The binder, an antibody Fv, covers a patch of strands and loops on a STAS/SEC14 domain-containing protein from Alphaproteobacteria. Its VL domain lies over mostly hydrophobic side chains, while VH meets a neighboring loop that mixes glycines with charged residues.

Target sequence: MSLHFQPIHLSDTERQILFVDGGVVAVLVRLSDAHGDEAGRWSLEAGFGRVGDPNPPTFESLDEAQAWIKGQIG

Starting design: VH: QVQLQQWGAGLLKPSETLSLTCAVYGGSFSGHDYSWIRQPPGKGLEWIGEIDDRGYALYNPSLKSRVTMSVDTSKNQFSLKVSSVTAADTAVYFCARLTDDNNIPDVWGKGTTVTVSS VL: QSVLTQPPSASGTPGQRVSISCSGSSSNIESVNVWWYQQLPGTAPKLLIFGNDERPSGVPDRFSGSKSGTSASLAISGLRSEDEADYYCAAQDIIQIMVVFGTGTKVTVL

In silico complex, binder last:
């Protein structure tokens, strides 16, 4: 299992795409100052396959997000 | 070998709800993700969405308001509903199982022809 | 809704090489891996290429894939009558959050 993040430059919102073995499994967005105490945390905007979750946690870092996503994949 | 068998009503009137079911044989249902893809007559493939074994689905944004997918793990089955059908929903509908690592449709059902009459 | 663009048809005689282009965008082909399907008449699609250029077990090495920028290509070398089929590229789109397919190419063996 090979994982890496790739930043996306297609909008004003800071996003990271997580790849597993060359396939996209997650799109993460960094929460803006409008989110108060959660500003600067990462939120799961979308998950493909087993990564999808109706109530995912937010993450303090991309490393935390990756660990959680690995757990979803199994 | 893993095989998918699909079924459902093939002839509908406008405004009815399309309902299709796909059953997984020769392998586990749990731990895998599934998809529905359709193909209008003489045209290309259109991804409808995908669903995991917990019932969490991701839908084509253009269809999302009319589409619902579900799973029944006790029967090793997953299902598609498309509400308010029109002639534009006439197609062959395929179910598929995705590969484990990179979510590619790999094992396909044989297709179900759905015709929406006038 | 975005789709990947392919030529509607391609043809060759037995033994020739046929190439099929697949044109996308920065939100799909440029950012993610491309895969390809072969669809024989009246059948479900069969996975032919994944990871831009990898072949599943059982797919002959005369099928090859490549990608550059926002475009991908499938090549069929040593064309055979059994290669007469429709071919579709596919990729995830990271803005639409969906899978997009190519418009399809009918390959005819003359």
């Amino acid at each position: 299992m090979s994982l890496h993040f790739q930043p996306i430059h297609l909008s004003d919102t800071e996003r990271q795409i997580l790849f597993v073995d060359g396939g996209v499994v997650a799109v993460l967005v960094r929460l803006s100052d409008a989110h108060g105490d959660e500003a600067g945390r990462w939120s799961l905007e979308a998950g493909f396959g087993r990564v999808g979750d109706p109530n995912p946690p937010t993450f303090e870092s991309l490393d935390e997000a990756q660990a959680w996503i690995k757990g979803q994949i199994g | 070998q893993v095989q998918l068998q699909q079924w459902g009503a093939g002839l509908l009137k406008p405004s009815e709800t399309l309902s299709l079911t796909c059953a997984v044989y020769g392998g586990s249902f749990s731990g895998h993700d599934y998809s529905w893809i359709r193909q209008p007559p003489g045209k290309g493939l259109e991804w409808i969405g995908e669903i995991d074994d917990r019932g969490y689905a991701l839908y084509n944004p253009s269809l999302k308001s009319r589409v619902t997918m579900s799973v029944d793990t006790s029967k090793n089955q997953f299902s598609l509903k498309v509400s308010s059908v029109t002639a534009a929903d006439t197609a062959v509908y395929f179910c598929a199982r995705l590969t484990d690592d990179n979510n590619i449709p790999d094992v396909w059902g044989k297709g179900t022809t759905v015709t929406v009459s006038s | 809704q975005s789709v990947l663009t392919q030529p509607p048809s391609a043809s060759g005689t037995p033994g020739q090489r046929v190439s099929i282009s697949c044109s996308g965008s920065s939100s799909n082909i440029e950012s993610v891996n491309v895969w390809w399907y072969q669809q024989l008449p009246g059948t479900a699609p069969k996975l032919l290429i994944f990871g831009n250029d990898e072949r599943p077990s059982g797919v002959p090495d005369r099928f090859s894939g490549s990608k550059s920028g926002t475009s991908a290509s499938l090549a069929i070398s040593g064309l055979r009558s059994e290669d007469e089929a429709d071919y579709y590229c596919a990729a995830q789109d990271i803005i639409q959050i969906m899978v997009v397919f190519g418009t399809g190419t009918k390959v005819t063996v003359l």

Nothing here is measured: the structures and the effects on binding are all computed. Residues are numbered sequentially along each chain, and the binder's are marked VH or VL. Each step modifies the running best, initially the starting design, and its substitutions are kept only if the prediction improves.

## Step 1: VL 27 and 97

What happens with VL Ser27Gly and Ile97Thr? Predicted binding is greatly reduced, and the binder can no longer be placed reliably. In CDR-L1, VL Ser27 only grazes target Leu10, whereas VL Ile97 in CDR-L3 rests against target Val27, Ala46 and Phe48. A smaller, polar threonine probably suits that greasy patch poorly, though the glycine may also contribute.

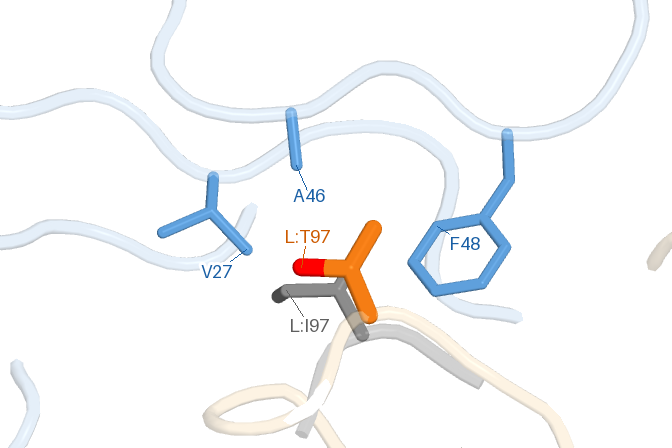
VL Ile97Thr beside target Val27, Ala46 and Phe48, with the old side chain gray, the new one orange and target residues blue. These views use one predicted model apiece and draw its polar contacts as dashes; a bond that most other predictions lack is treated as absent in the text.

## Step 2: VH 53 and 54

How do VH Asp53Glu and Arg54Asn fare in CDR-H2? The modelled interaction gets much weaker, with no dependable structure for the complex. Beforehand, VH Asp53 forms a salt bridge with target Arg50, while VH Arg54 pairs with target Asp53 and hydrogen-bonds to the backbone of target Arg50 and Gly52. Lengthening the acid and removing the positive charge may disrupt this network.

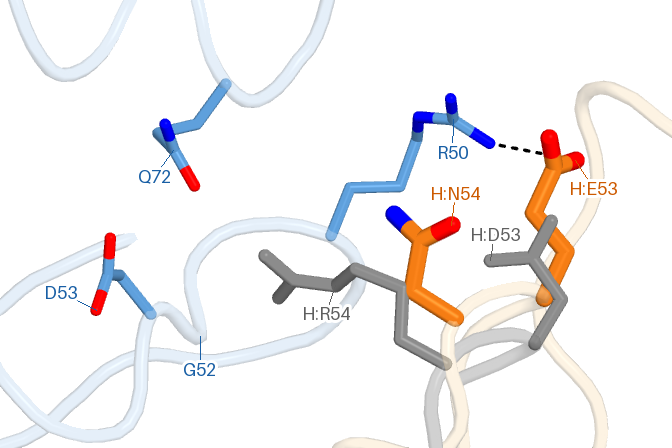
VH Asp53Glu and Arg54Asn near target Arg50, Gly52 and Asp53.

## Step 3: VH 56

What does VH Tyr56Arg do? The variant is predicted to bind far worse, and its position on the target becomes uncertain. The CDR-H2 tyrosine lies against target Gly52, Asp53 and Pro54. Arginine might seem a natural partner for that aspartate, but this loop appears to prefer a broad ring to a flexible, charged chain.

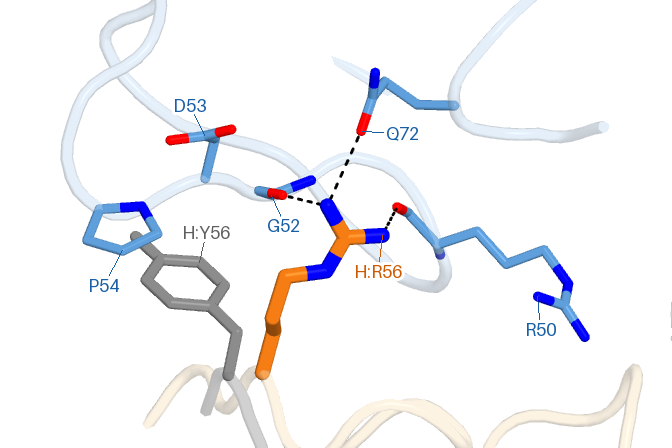
VH Tyr56Arg beside target Gly52, Asp53 and Pro54.

## Step 4: VL 27 and 33

What about VL Ser27Thr and Asn33Met in CDR-L1? Predicted affinity increases, making this the running best. VL 27 still only brushes target Leu10. VL Met33 keeps the packing against target Gly22 but gives up asparagine's hydrogen bond to its backbone. Elsewhere, VH Asn102 gains a hydrogen bond to the backbone of target Asp21, and VL Ile95 reaches target Arg15. The benefit may be indirect, and it cannot be assigned to either substitution alone.

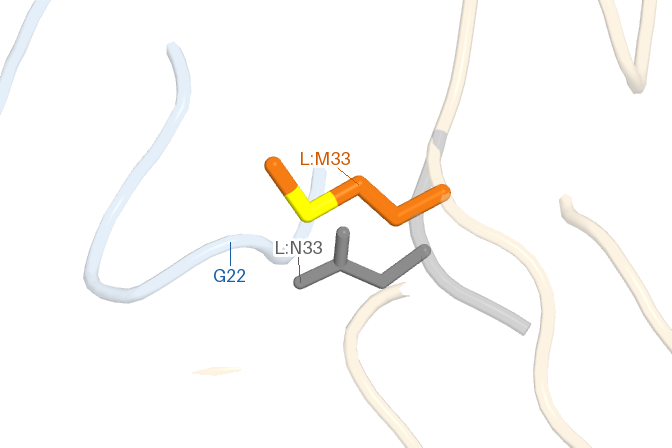
VL Asn33Met next to target Gly22.

## Step 5: VH 32 and VL 92

How does the design respond to VH His32Glu and VL Gln92Met? It becomes a much poorer predicted binder, without a trustworthy bound arrangement. VH His32 in CDR-H1 scarcely meets target Arg50. VL Gln92 in CDR-L3 nestles against target Val24 and Phe48 and hydrogen-bonds to the valine's backbone. Methionine lacks the amide for that bond, which may explain part of the loss.

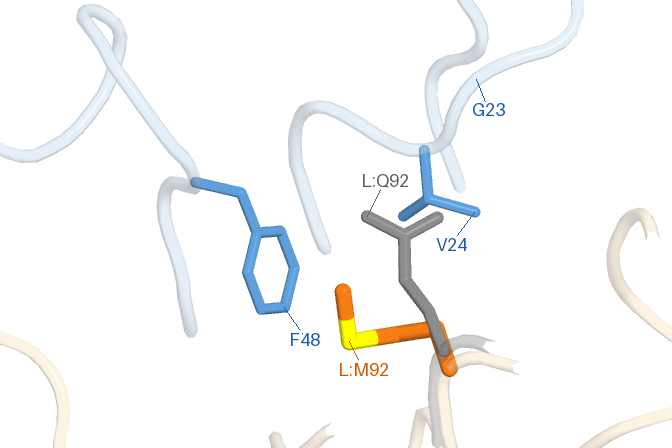
VL Gln92Met among target Gly23, Val24 and Phe48.

## Step 6: VH 103 and VL 33

What follows from VH Asn103Gly with VL Met33Asn? Predicted binding is reduced. Glycine removes the faint contacts of this CDR-H3 position with target Val24, Val25, Phe48 and Gly49. The restored VL Asn33 hydrogen-bonds to the backbone of target Asp21 and Gly22, but VH Asn102 loses its bond to target Asp21, and VL Val32 leaves target Val24. New hydrogen bonds at one position need not mean a net gain.

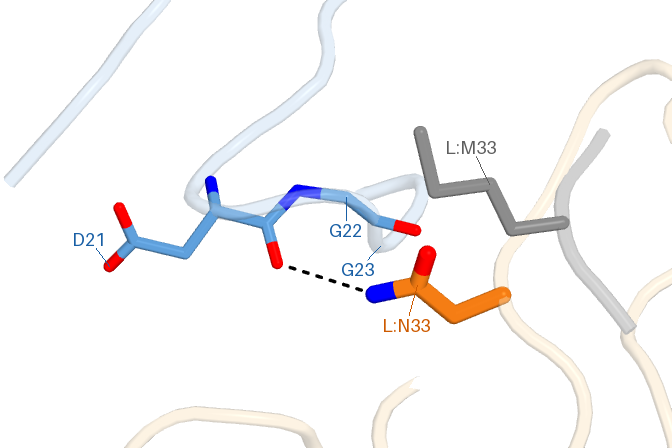
VL Met33Asn beside target Asp21, Gly22 and Gly23.

## Step 7: VL 98

What is the effect of VL Met98Tyr? Predicted affinity decreases sharply, and no clear binding mode emerges. This CDR-L3 methionine only skims target Phe48, so its contacts do not explain the result. Perhaps a rigid ring disturbs the shape of the loop.

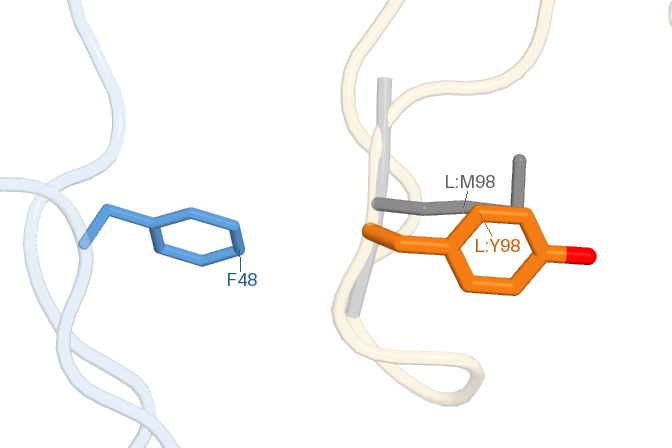
VL Met98Tyr near target Phe48.

## Step 8: VH 102

How does VH Asn102Pro play out in CDR-H3? The modelled interaction gets far weaker, leaving the binder's placement in doubt. The asparagine touches target Asp21 and hydrogen-bonds to its backbone. Proline cannot donate a hydrogen bond and also restricts the loop's conformation, and either effect could be responsible.

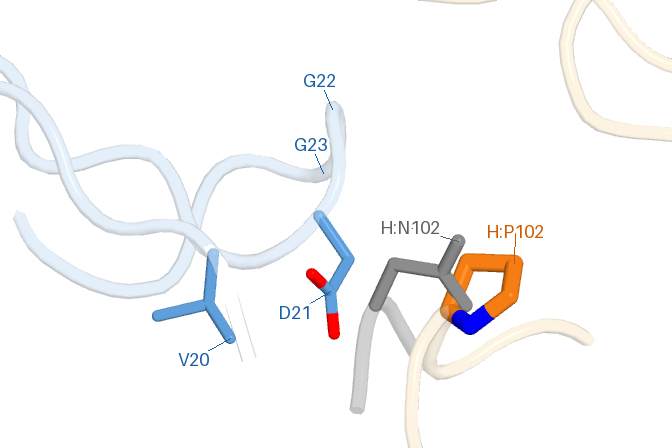
VH Asn102Pro alongside target Val20, Asp21, Gly22 and Gly23.

## Step 9: VL 33 and 97

What comes of VL Met33Leu and Ile97Val? The pair is predicted to bind much worse, and the complex has no reliable geometry. In the running best, VL Met33 covers target Gly22, and VL Ile97 meets target Ala46 and Phe48. Both replacements are still hydrophobic, which suggests that length or shape matters at one or both sites.

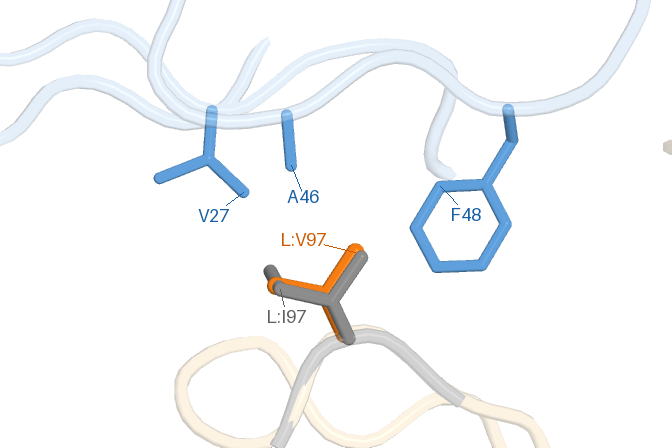
VL Ile97Val facing target Val27, Ala46 and Phe48.

## Step 10: VH 33 and VL 27

Where do VH Asp33Val and VL Thr27Ser lead? Predicted binding is greatly improved, and both are carried forward. In CDR-H1, VH Val33 keeps the aspartate's contact with target Gly49 and extends it to Arg50. VL 27, a serine again, remains at the fringe by target Leu10. VH Arg54 also shifts its hydrogen bonding from target Gly52 to Gln72, and VL Val32 settles against target Phe19. Valine plausibly avoids the cost of burying a charge against glycine, although it is not tested alone.

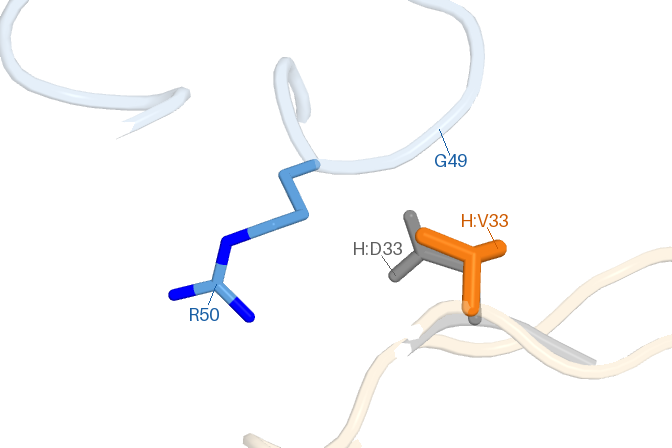
VH Asp33Val beside target Gly49 and Arg50.

## Step 11: VL 31 and 94

What do VL Ser31Met and Ile94Met bring? Predicted affinity decreases steeply. VL Met31 makes firmer contact than serine, reaching target Ile8 and Ile17. In CDR-L3, however, VL Met94 loses isoleucine's contacts with target Ile8, Leu10 and Val27, while keeping Ile17 and Val24 and adding Phe48. The branched isoleucine may fit this surface better, or the methionines may compete for space.

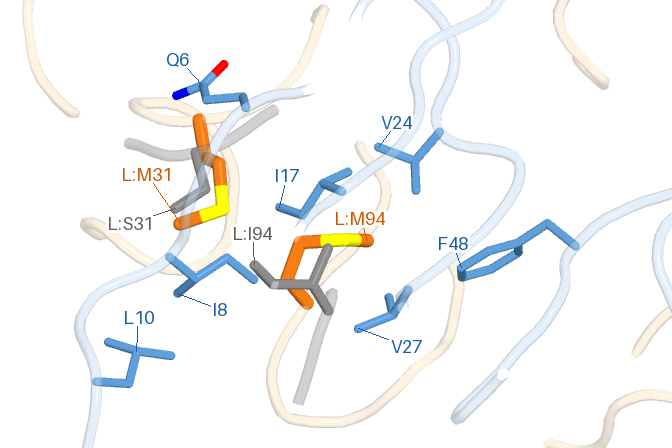
VL Ser31Met and Ile94Met over target Ile8, Leu10, Ile17, Val24 and Phe48.

## Step 12: VL 92 and 94

How do VL Gln92Met and Ile94Tyr behave together? They make a poorer predicted binder. VL Met92 still touches target Val24 and Phe48 but drops the backbone hydrogen bond. VL Tyr94 bonds to target Gln6 and meets Phe19, at the expense of Leu10 and Val27. Hydrogen bonds from VH to target Asp21 and Gln72 also disappear, and the losses apparently outweigh the gains.

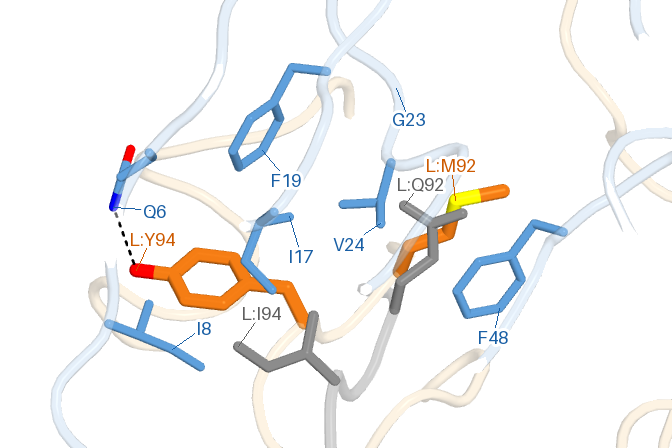
VL Gln92Met and Ile94Tyr with target Gln6, Phe19, Val24 and Phe48.

## Step 13: VH 52

What changes with VH Asp52Asn? The modelled interaction gets stronger, and this variant becomes the running best. The CDR-H2 aspartate leans on target Arg50, whereas asparagine hydrogen-bonds to the backbone of target Gly52. VH Arg54 regains its own bond there, VH Gly31 bonds through its backbone to target Arg50, and VH Glu50 contacts target Phe48. Although VH Asp53 loses its salt bridge, a neutral amide that can donate hydrogen bonds seems the better match for this exposed backbone.

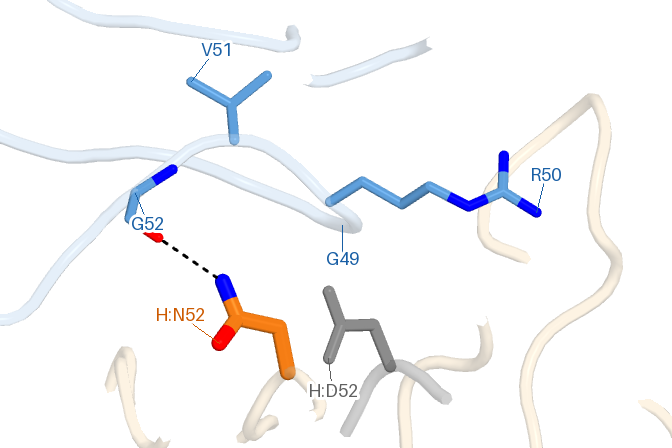
VH Asp52Asn along target Gly49, Arg50, Val51 and Gly52.

## Step 14: VH 33 and VL 95

And VH Val33Thr with VL Ile95Leu? This design is predicted to bind worse. VH Thr33 adds a hydrogen bond to the backbone of target Gly49 but loses valine's packing against Arg50. VL Leu95 contacts target Ile8 and Leu10, as isoleucine does. That fits a preference for a nonpolar residue at VH 33, though leucine's shape could matter too.

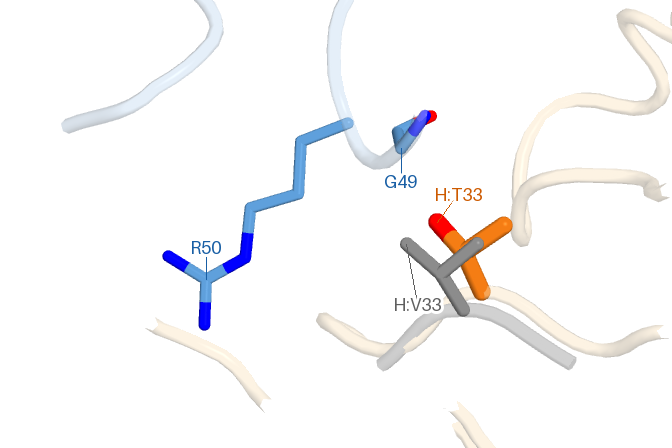
VH Val33Thr next to target Gly49 and Arg50.

## Step 15: VH 54

How does VH Arg54Trp compare? Predicted affinity decreases. Arginine hydrogen-bonds to the backbone of target Arg50 and Gly52, while tryptophan simply rests on target Asp53. Aromatic packing seems an incomplete replacement for a long, flexible hydrogen-bond donor here.

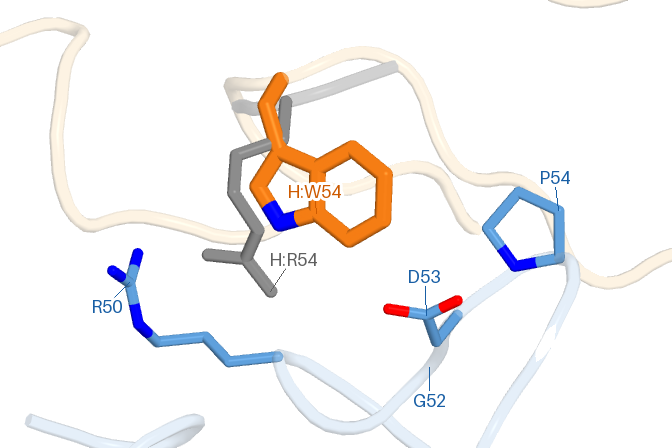
VH Arg54Trp near target Arg50, Gly52 and Asp53, with the old binder overlaid on the new pose.

## Step 16: VH 52 and VL 98

What results from VH Asn52Tyr and VL Met98Tyr? Predicted binding is heavily reduced. VH Tyr52 trades the hydrogen bond to target Gly52 for packing against Arg50. VH Arg54 loses its bonds to the same loop, and VH Asn103 leaves target Gly49, hinting at crowding. VL Tyr98 hardly reaches target Phe48, but it is damaging alone in step 7 and could account for much of the drop.

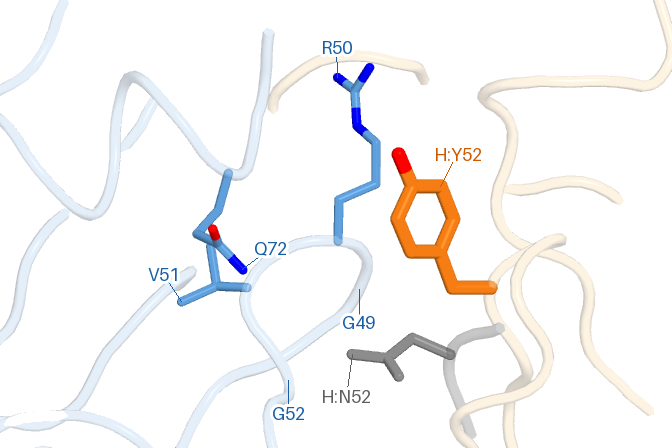
VH Asn52Tyr beside target Gly49, Arg50 and Gly52.

## Step 17: VH 50 and 54

What if VH Glu50Trp is combined with VH Arg54Ser? The result is a far poorer predicted binder. VH Trp50 stays against target Phe48 but lacks glutamate's hydrogen bond to the Gly49 backbone. VH Ser54 still bonds to target Gly52 but no longer to Arg50. Across the interface, VL Met33 loses a backbone bond to target Gly22. Both substitutions thin out the polar contacts of CDR-H2, which probably loosens its hold.

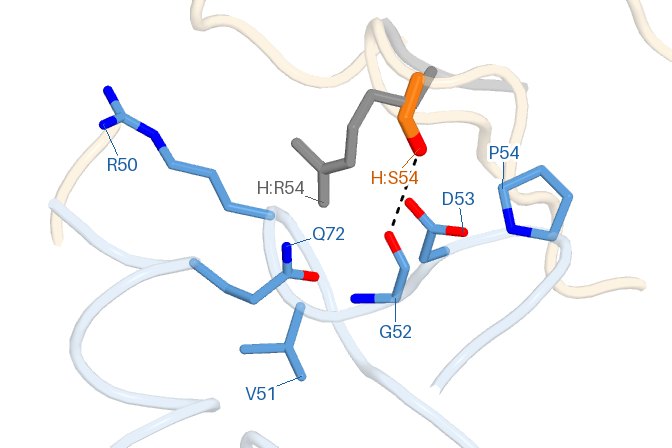
VH Arg54Ser near target Arg50, Gly52 and Asp53.

## Step 18: VH 56 and 103

How do VH Tyr56His and Asn103Ile turn out? The modelled interaction gets weaker. The smaller histidine ring still covers target Gly52 and Asp53 but loses tyrosine's packing and backbone hydrogen bond at Gly47. VH Ile103 leaves target Gly49 and only grazes Gly23. VH Asp53 recovers its salt bridge with target Arg50, apparently without making up the difference.

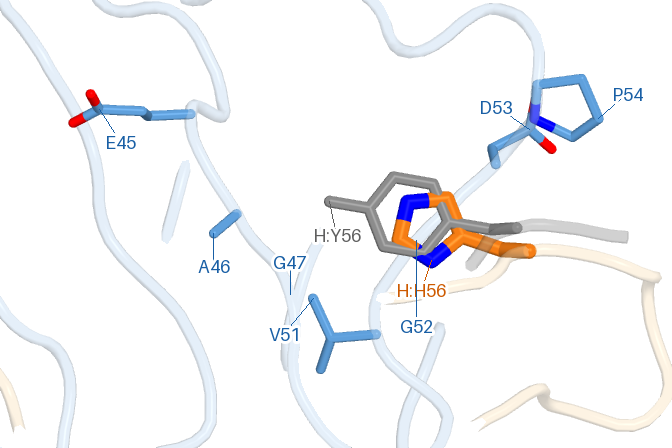
VH Tyr56His beside target Gly47, Gly52 and Asp53.

## What this target wants

The best design overall comes from step 13. It carries VH Asp33Val, VH Asp52Asn and VL Asn33Met, and is predicted to bind far better than the start.

Final design: VH: QVQLQQWGAGLLKPSETLSLTCAVYGGSFSGHVYSWIRQPPGKGLEWIGEINDRGYALYNPSLKSRVTMSVDTSKNQFSLKVSSVTAADTAVYFCARLTDDNNIPDVWGKGTTVTVSS VL: QSVLTQPPSASGTPGQRVSISCSGSSSNIESVMVWWYQQLPGTAPKLLIFGNDERPSGVPDRFSGSKSGTSASLAISGLRSEDEADYYCAAQDIIQIMVVFGTGTKVTVL

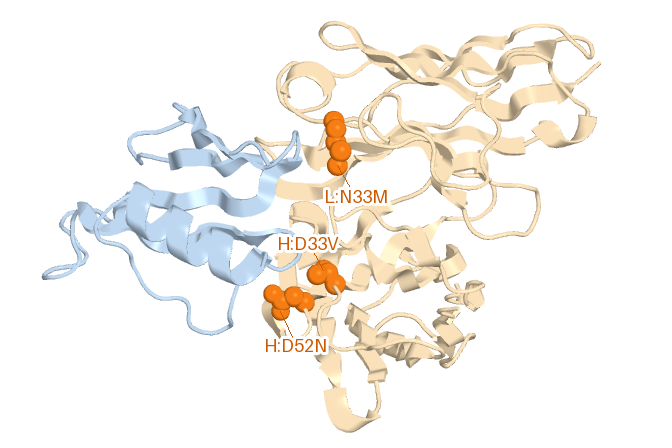
The whole final complex, with the target pale blue, the binder pale orange and the side chains that differ from the start as orange spheres.

Along target Gly47 to Asp53, the predictions favor side chains that hydrogen-bond to backbone: asparagine at VH 52, arginine at VH 54, tyrosine at VH 56 and probably glutamate at VH 50. A small nonpolar valine at VH 33 appears to suit target Gly49 and Arg50, while VH Asp100 supplies a salt bridge to that arginine.

On the hydrophobic strands and nearby loops, they favor isoleucines at VL 94, 95 and 97, glutamine at VL 92 to reach the backbone of target Val24, and methionine at VL 33 over target Gly22. These preferences come from paired substitutions, so each is less certain.

The predictions argue most directly against arginine at VH 56, proline at VH 102, tyrosine at VL 98 and, less strongly, tryptophan at VH 54. More broadly, they favor a close fit to the target's backbone and hydrophobic surface over added bulk, since every variant that introduces a tyrosine or tryptophan is predicted to bind worse.